The target is a bacterial N-acetyltransferase domain-containing protein.

Target sequence: MEHAIAHQTDKSRYVLTVDGTEAGACYYVDAGDTREFNHTVIKDAFRGQGLSAPLIKAALDDARGVGKQVIASCSAVAHFIEKNPEYRDLLRPEGI

Starting nanobody, numbered sequentially along the chain: EVQLVESGGGLVQAGGSLRLSCVASGITFSMIALAWYRQPPGNERDWVATIGGRLSNAADSVKGRFTVSRDNAKNTLYLQMNSLEPEDTATYYCWDQMNDIWGQGTLVTVSS

Predicted structure:
Amino acid sequence: MEHAIAHQTDKSRYVLTVDGTEAGACYYVDAGDTREFNHTVIKDAFRGQGLSAPLIKAALDDARGVGKQVIASCSAVAHFIEKNPEYRDLLRPEGI
Amino acid sequence: EVQLVESGGGLVQAGGSLRLSCVASGITFSMIALAWYRQPPGNERDWVATIGGRLSNAADSVKGRFTVSRDNAKNTLYLQMNSLEPEDTATYYCWDQMNDIWGQGTLVTVSS
Repeated sequence: MEHAIAHQTDKSRYVLTVDGTEAGACYYVDAGDTREFNHTVIKDAFRGQGLSAPLIKAALDDARGVGKQVIASCSAVAHFIEKNPEYRDLLRPEGI
Repeated sequence: EVQLVESGGGLVQAGGSLRLSCVASGITFSMIALAWYRQPPGNERDWVATIGGRLSNAADSVKGRFTVSRDNAKNTLYLQMNSLEPEDTATYYCWDQMNDIWGQGTLVTVSS
């Protein structure tokens, strides 16, 4: 089973496809140097397969590569960072 | 069930201001991204502005003139439109990014 992640900048999202079928997306809002991840969805037919992890990983890796700080407003992204602490350095501290 | 209802559209002279409202029901969290789009007569729907839980962004064509905001206690999204130009004439829609739900639209007509 092959999954691919594409960044659709015109829609402010990262899209996960599985064998060419859209399986989920991770949405964001940008302002300046900050990317706020606000929503992550995996379509019902694809749930229970751990697919949110590669999607969120790709989104965070891209954010790092382009120099964005991250606000993890979405619980899926926040939980991913909790389990993968190497991504904590991306988090924008609140109130600074 | 999420529902969005826009209001505040109307006829306004160039250089004038309007404030659009979008009242949401069925939404319980402040982090949901909400957006304004507009559809000029005979044209495709264009993005205007988006507000997330903490950040907002707007199209270059409206930056400095339009301000998106939200009042989570009232479940209401706002678009403050200043320095209106005839090319701002459009039906304005609010959009719930998470649920992919659109409102009915409110018509803004800017006369010269």

All structures and binding effects here are computed predictions, not laboratory measurements.

## Threonine at 56

Is S56T worth making in the binder? Probably, yes: a gain in binding is predicted. The starting design has no reliable placement on the target, while this candidate settles into one, with Thr56 in its CDR2 loop just brushing the target's Ala31. Threonine's extra methyl group may steady the loop, but so light a contact hardly explains the gain. S56T becomes the baseline.

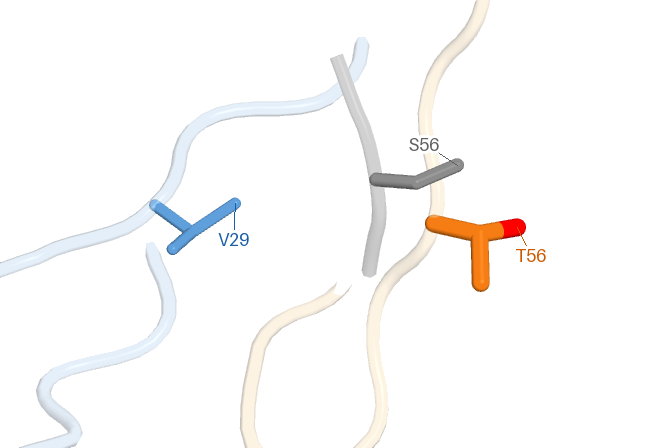
S56T near target Val29, with the old side chain in gray, the new one in orange and the target in blue. These views use one predicted model apiece and draw its polar contacts as dashes; the text follows the consensus of the predictions, so the two can differ.

## Proline in CDR1

Would I32P disrupt binding? Yes, predicted binding weakens. The binder's Ile32 only grazes target Asn38, and proline does the same. The difference appears in CDR2, where binder Arg54 gives up hydrogen bonds to the backbone of target Glu94 and Ile96 for a salt bridge with Glu94. Proline's rigid ring may shift how this version of the binder sits. The baseline stays.

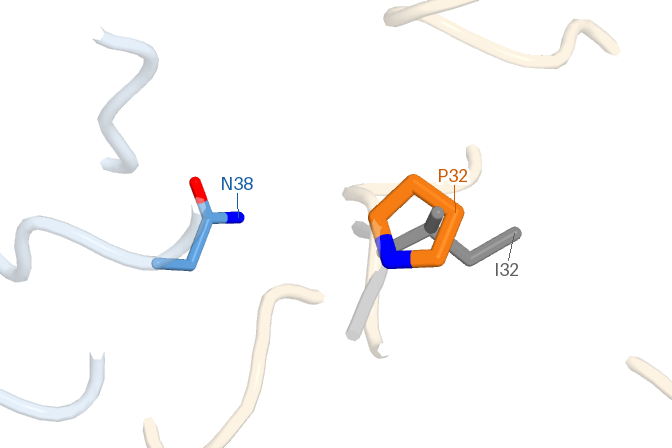
I32P beside the target's Asn38.

## Valine at 55

Is L55V tolerated without loss of affinity? Yes, modelled affinity is about unchanged. The binder's Leu55 rests against target Val29, Ala31, Thr34, Glu36 and Ile71. The shorter valine loses Thr34 and Ile71 but keeps the rest, including a backbone hydrogen bond to Glu36, and binder Gln97 gains a bond to the backbone of target Tyr28. A smaller hydrophobic residue seems sufficient, but with no gain the baseline keeps leucine.

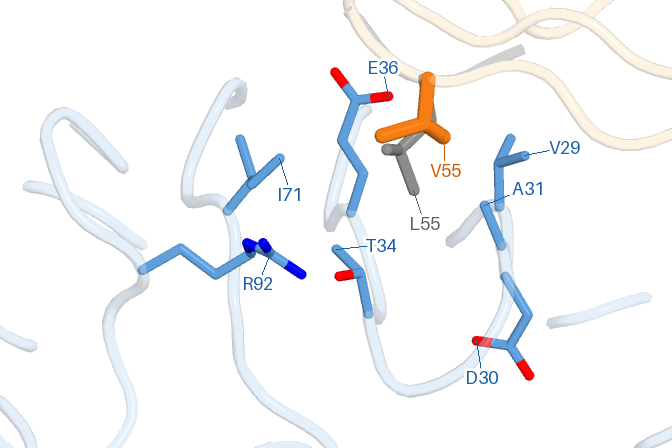
L55V among target Val29, Ala31, Thr34, Glu36 and Ile71.

## Serine at 50, phenylalanine at 55

How does T50S/L55F stack up against the baseline? Far behind on predicted binding, with no dependable placement on the target. The binder's Thr50 and Leu55 both lean on target Val29. Serine removes a methyl group from that patch, while phenylalanine brings a ring that may not fit. Either could be responsible, and both are dropped.

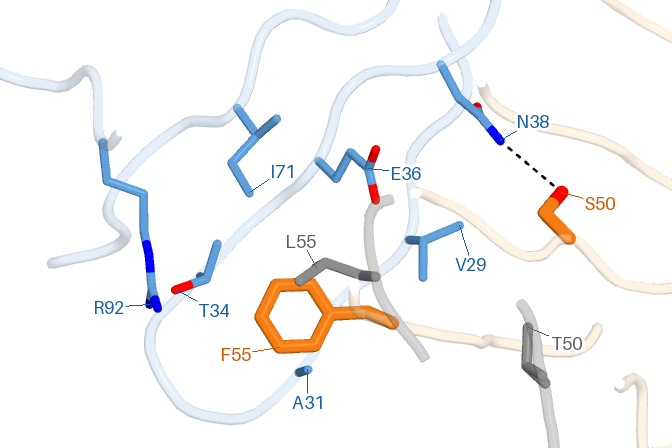
T50S/L55F with target Val29, Ala31, Glu36 and Ile71.

## Tyrosine in CDR1

What about M31Y: is it worth it? Probably not, as binding is predicted to fall. The binder's Met31 makes only glancing contact with target Asn38, whereas Tyr31 forms a backbone hydrogen bond to it and lies against target Ser73. These added contacts do not explain the poorer result. Methionine stays.

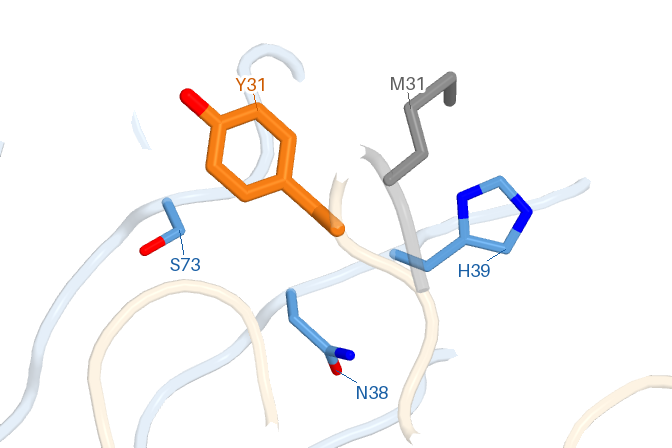
M31Y near target Asn38, His39 and Ser73.

## The CDR2 glycines

Would G52L/G53R disrupt binding to the target? Yes, the predicted loss is severe. In the baseline, binder Gly52 sits lightly against target Val29 and Glu36, and its neighbor Gly53 makes a backbone hydrogen bond to Glu36. With large side chains at both positions, the candidate finds no convincing bound arrangement. The pair alone cannot tell us which mutation is at fault, and neither is kept.

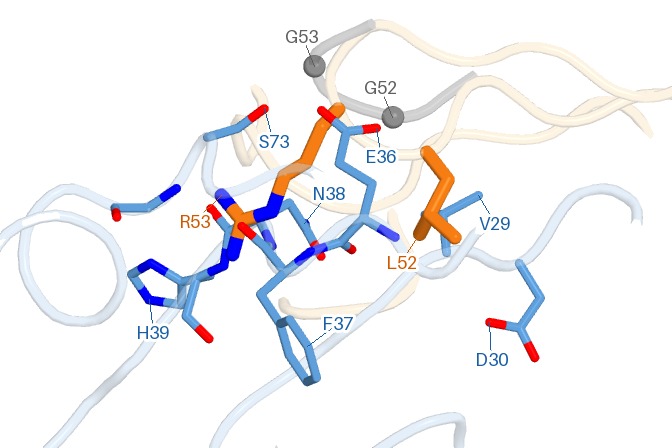
G52L/G53R laid onto the baseline's pose, near target Val29, Glu36, Asn38 and Ser73.

## Leucine at 52 alone

Is G52L tolerated by itself? No, computed affinity drops sharply, and again no clear complex emerges. This mutation is therefore enough to account for the previous result. The binder's Gly52 approaches target Val29 and Glu36 with no side chain, so there is probably no room for leucine, or the loop needs a backbone shape that favors glycine. Gly52 stays.

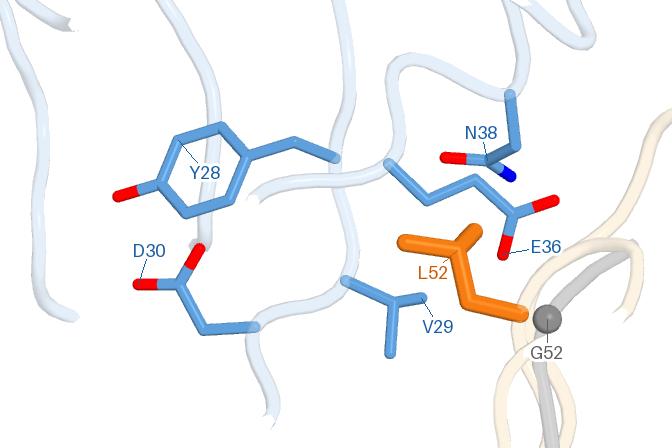
G52L laid onto the baseline's pose, beside target Val29, Glu36 and Asn38.

## Positions 31, 54 and 55

How does M31N/R54N/L55R compare with the baseline? Predicted binding is far worse, and the candidate has no settled position. The binder's Met31 had little contact to lose, but its Arg54 lay along target Glu36 and Ile71 and reached the backbone of Glu94 and Ile96, a span probably too long for asparagine. Arginine at binder position 55 also puts a charge where leucine covered a largely nonpolar patch. The effects cannot be separated, and all three mutations are discarded.

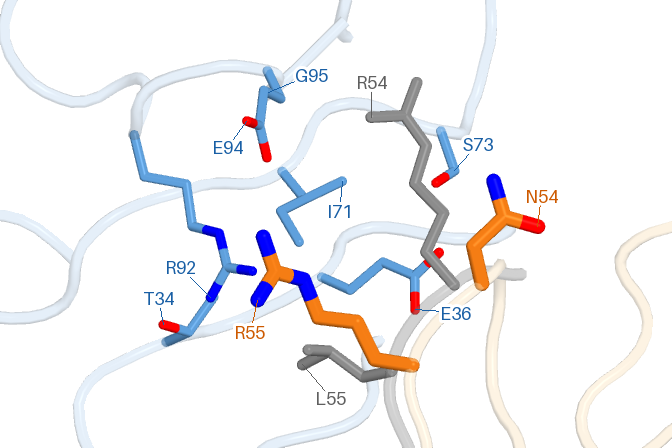
R54N/L55R laid onto the baseline's pose, with target Glu36, Ile71, Arg92 and Glu94.

## Serine at 55, alanine at 97

Is L55S/Q97A a change worth making? Probably not: a large fall in binding is predicted, with no trustworthy fit to the target. Serine strips away the hydrophobic bulk that binder Leu55 set against target Val29, Ala31 and Ile71. Alanine truncates Gln97 in the binder's CDR3, which skimmed target Lys11, Ser12, Tyr27, Tyr28, Val29 and Asn38. Either loss could matter, and the baseline is unchanged.

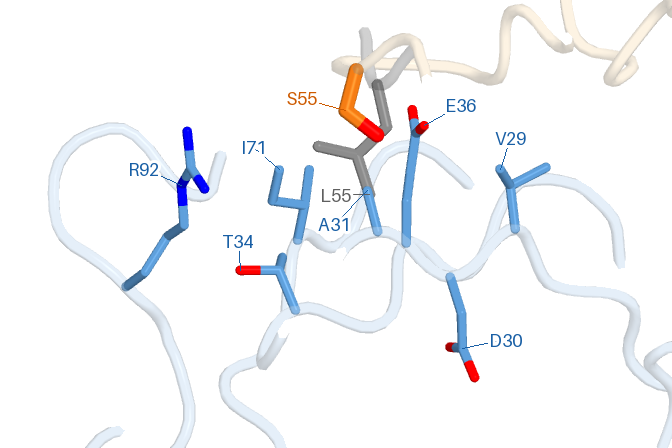
L55S laid onto the baseline's pose, among target Val29, Ala31, Glu36 and Ile71.

## Positions 32, 53 and 54

Would I32V/G53R/R54K disturb binding? No, it looks about the same in the prediction. The binder's Arg53 makes backbone hydrogen bonds to target Glu36 and Asn38 and rests on Ser73. Its Lys54 holds on to target Glu36 and forms a salt bridge with Glu94, while its Val32 loses steady contact.

Elsewhere, binder Asn57 meets target Asp30 and binder Asp100 pairs with target Lys11, but binder Leu55 slips off target Val29. The changes appear to cancel, so the baseline stays. Still, position 53 can evidently take a large side chain.

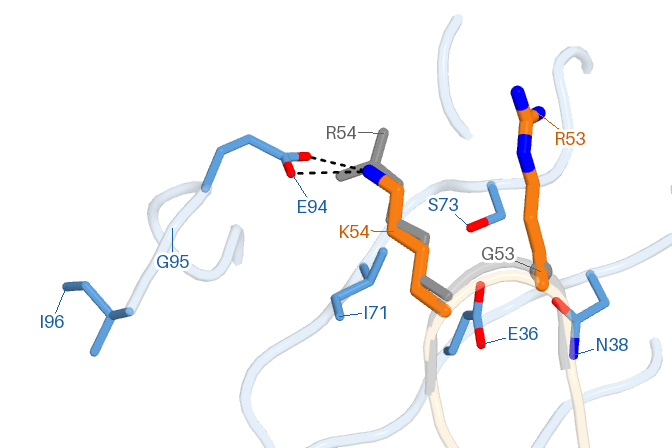
G53R/R54K with target Glu36, Asn38, Ser73 and Glu94.

## Serine at 97

Can the binder take Q97S without losing affinity? No, the expected loss is large, and no reliable complex forms. The binder's Gln97 touches the target only lightly, but it spans Lys11, Ser12, Tyr27 to Val29, and Asn38. Serine is also polar, so the likely problem is reach. Even faint contacts can mark an important residue, and glutamine stays.

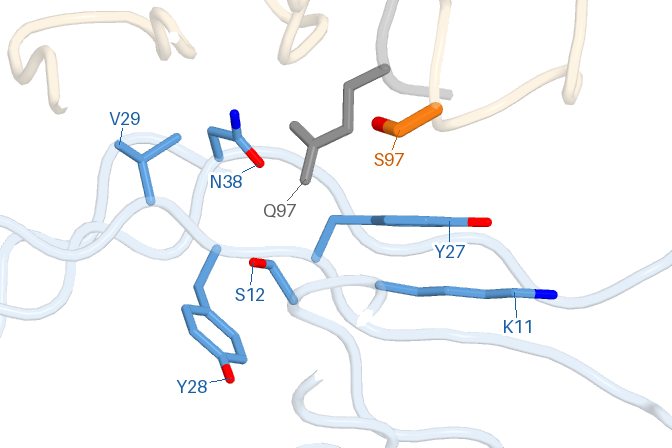
Q97S among target Lys11, Ser12, Tyr27, Tyr28, Val29 and Asn38.

## Positions 33, 55 and 98

Where does A33G/L55V/M98I stand against the baseline? Ahead of it on predicted binding. Glycine at binder position 33 gives up alanine's slight contact with target Val29 and Asn38. Binder Val55 covers target Val29, Ala31 and Glu36, and binder Ile98 takes methionine's place against target Tyr27 and His39. New hydrogen bonds join the backbone of binder Gly53 to target Asn38, and binder Gln97 to the backbone of target Tyr28.

L55V alone was neutral, so the gain probably involves one or both of the others, perhaps through a closer fit. All three enter the baseline.

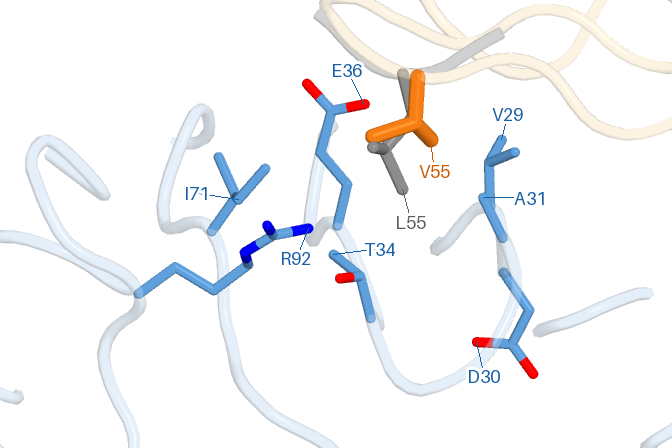
L55V with target Val29, Ala31, Thr34, Glu36 and Ile71.

## Proline at 32, isoleucine at 53

Is I32P/G53I worth adding? Probably, yes: binding is predicted to improve. Where binder Ile32 simply rested on target Asn38, Pro32 adds a backbone hydrogen bond to it and reaches His39. Binder Ile53 keeps glycine's backbone bond to target Glu36 and trades the one to Asn38 for packing against Asn38 and Ser73. Binder Gln97 also bonds to Asn38, although target Glu36 loses its packing with binder Arg54 and its backbone bond with binder Val55.

I32P alone hurt an earlier baseline, so its effect seems to depend on neighbors such as Gly33 or Ile53 in the binder. Both mutations carry forward.

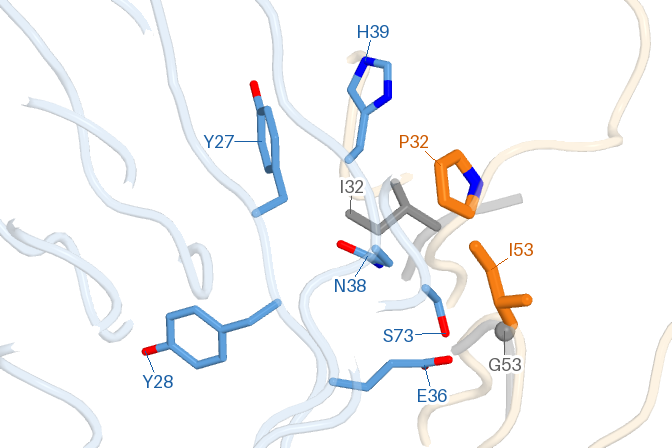
I32P/G53I near target Glu36, Asn38, His39 and Ser73.

## Positions 54, 55 and 98

Would R54K/V55L/I98W disrupt binding? Yes, modelled binding falls steeply. Binder Lys54 forms a salt bridge with target Glu94, leucine regains its broad footprint, and binder Trp47, Thr50 and Asn57 gain contacts with target Ala31. But binder Trp98 holds only target Tyr27, losing His39. Binder Pro32 also loses His39 and its bond to target Asn38, and Thr50 leaves target Val29.

Lysine and leucine were both accommodated earlier, which makes the bulky tryptophan the main suspect, though it is not isolated here. The candidate is dropped.

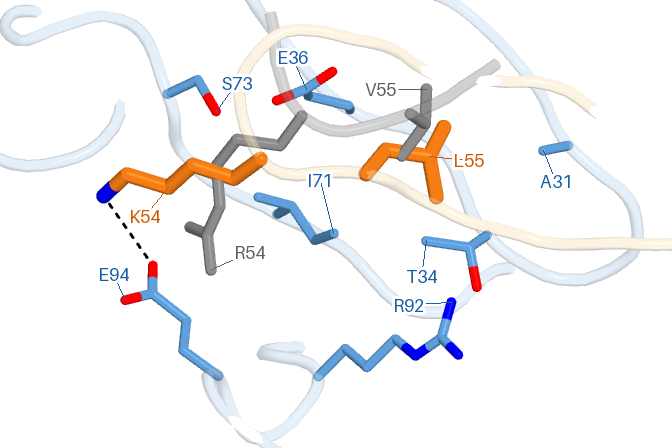
R54K/V55L with target Ala31, Glu36, Ile71 and Glu94.

## Glutamate at 99

Is N99E tolerated at no cost in affinity? No, affinity is predicted to decline. Neither asparagine nor glutamate at this CDR3 position makes steady contact with the target, so the contacts offer no explanation. An indirect effect of the added charge is possible. The baseline keeps Asn99.

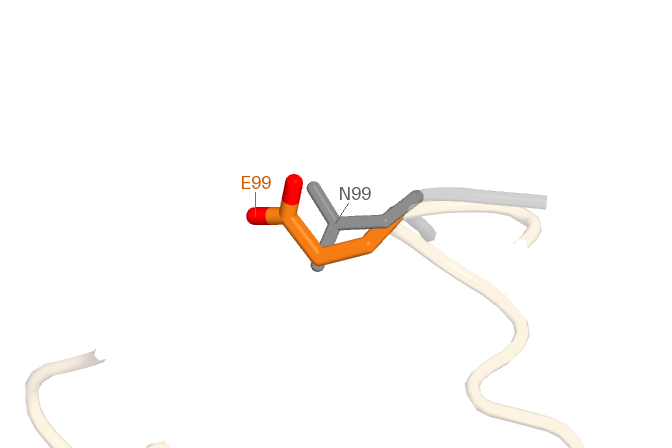
N99E, with no target residue close enough to be drawn.

## Aspartate at 57

How does N57D measure up to the baseline? It comes out ahead in computed binding. The binder's Asn57 hydrogen-bonds to the backbone of target Asp30 and sits against Ala31. Aspartate, similar in shape but negatively charged, keeps only the Ala31 contact. Losing a bond does not explain a gain, so the cause remains open. N57D joins the baseline.

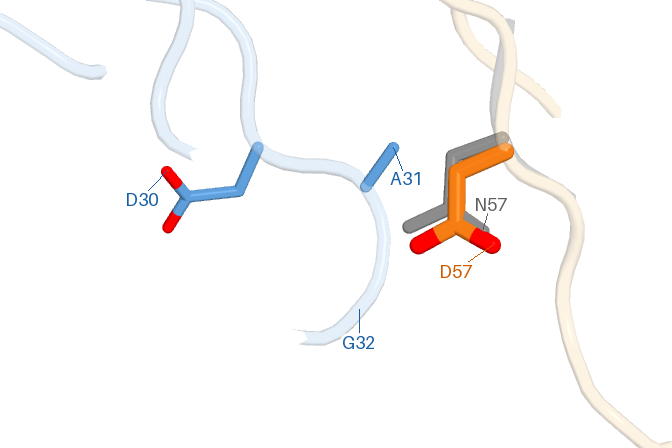
N57D beside target Asp30, Ala31 and Gly32.

## Threonine at 55

Would V55T be worthwhile? Probably not, since weaker binding is predicted. Threonine has valine's shape, with a hydroxyl in place of a methyl. Binder Thr55 gains hydrogen bonds to target Glu36 but loses valine's packing against target Val29 and Ala31. Covering that nonpolar patch seems to be worth more than the new bonds, and valine stays.

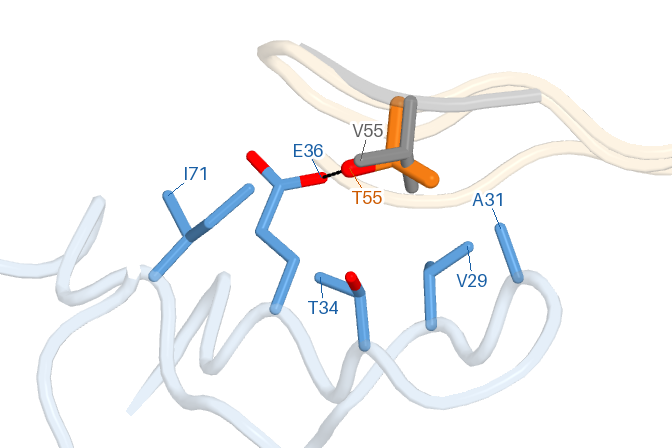
V55T among target Val29, Ala31 and Glu36.

## Methionine at 97

Does Q97M disrupt binding? Yes, it is expected to weaken. In this baseline, binder Gln97 hydrogen-bonds to the backbone of target Lys11, Ser12 and Tyr28, bonds to Asn38 and lies against Tyr27. Methionine has similar length but no amide, and merely rests on target Val29. The site appears to reward hydrogen bonding as well as reach, and glutamine is retained.

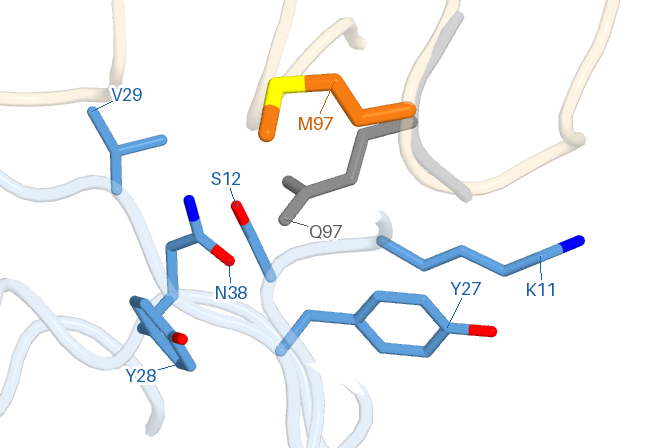
Q97M among target Lys11, Ser12, Tyr27, Tyr28, Val29 and Asn38.

## What the target wants

The best design overall is the N57D candidate, which carries I32P/A33G/G53I/L55V/S56T/N57D/M98I. It has a confidently modelled interface and is predicted to bind far better than the start.

Its sequence: EVQLVESGGGLVQAGGSLRLSCVASGITFSMPGLAWYRQPPGNERDWVATIGIRVTDAADSVKGRFTVSRDNAKNTLYLQMNSLEPEDTATYYCWDQINDIWGQGTLVTVSS

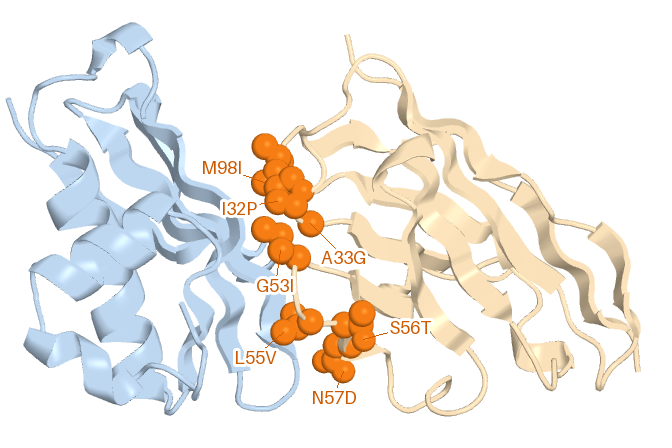
The final complex, with the target in pale blue, the binder in pale orange and side chains that differ from the start as orange spheres.

The predictions favor a CDR2 that lies close along the target's strands. That means glycine at binder position 52, backbone hydrogen bonds from 53 and 54 to target Glu36, and a long, basic residue at 54 reaching target Glu94. Valine or leucine at 55 covers target Val29 and Ala31, flanked by the binder's Thr50 and Asp57. With glycine at 33, the binder's Pro32 and Ile53 are favored as a pair around target Asn38.

In CDR3, the predictions favor glutamine at 97 for its reach and its amide, and a medium-sized hydrophobic residue at 98 against target Tyr27 and His39, while binder Asp100 pairs with target Lys11. They argue against leucine at 52, a polar residue at 55, replacing Gln97, tyrosine at 31 and glutamate at 99. Large aromatics at 55 or 98 also look risky, though they appear only alongside other mutations.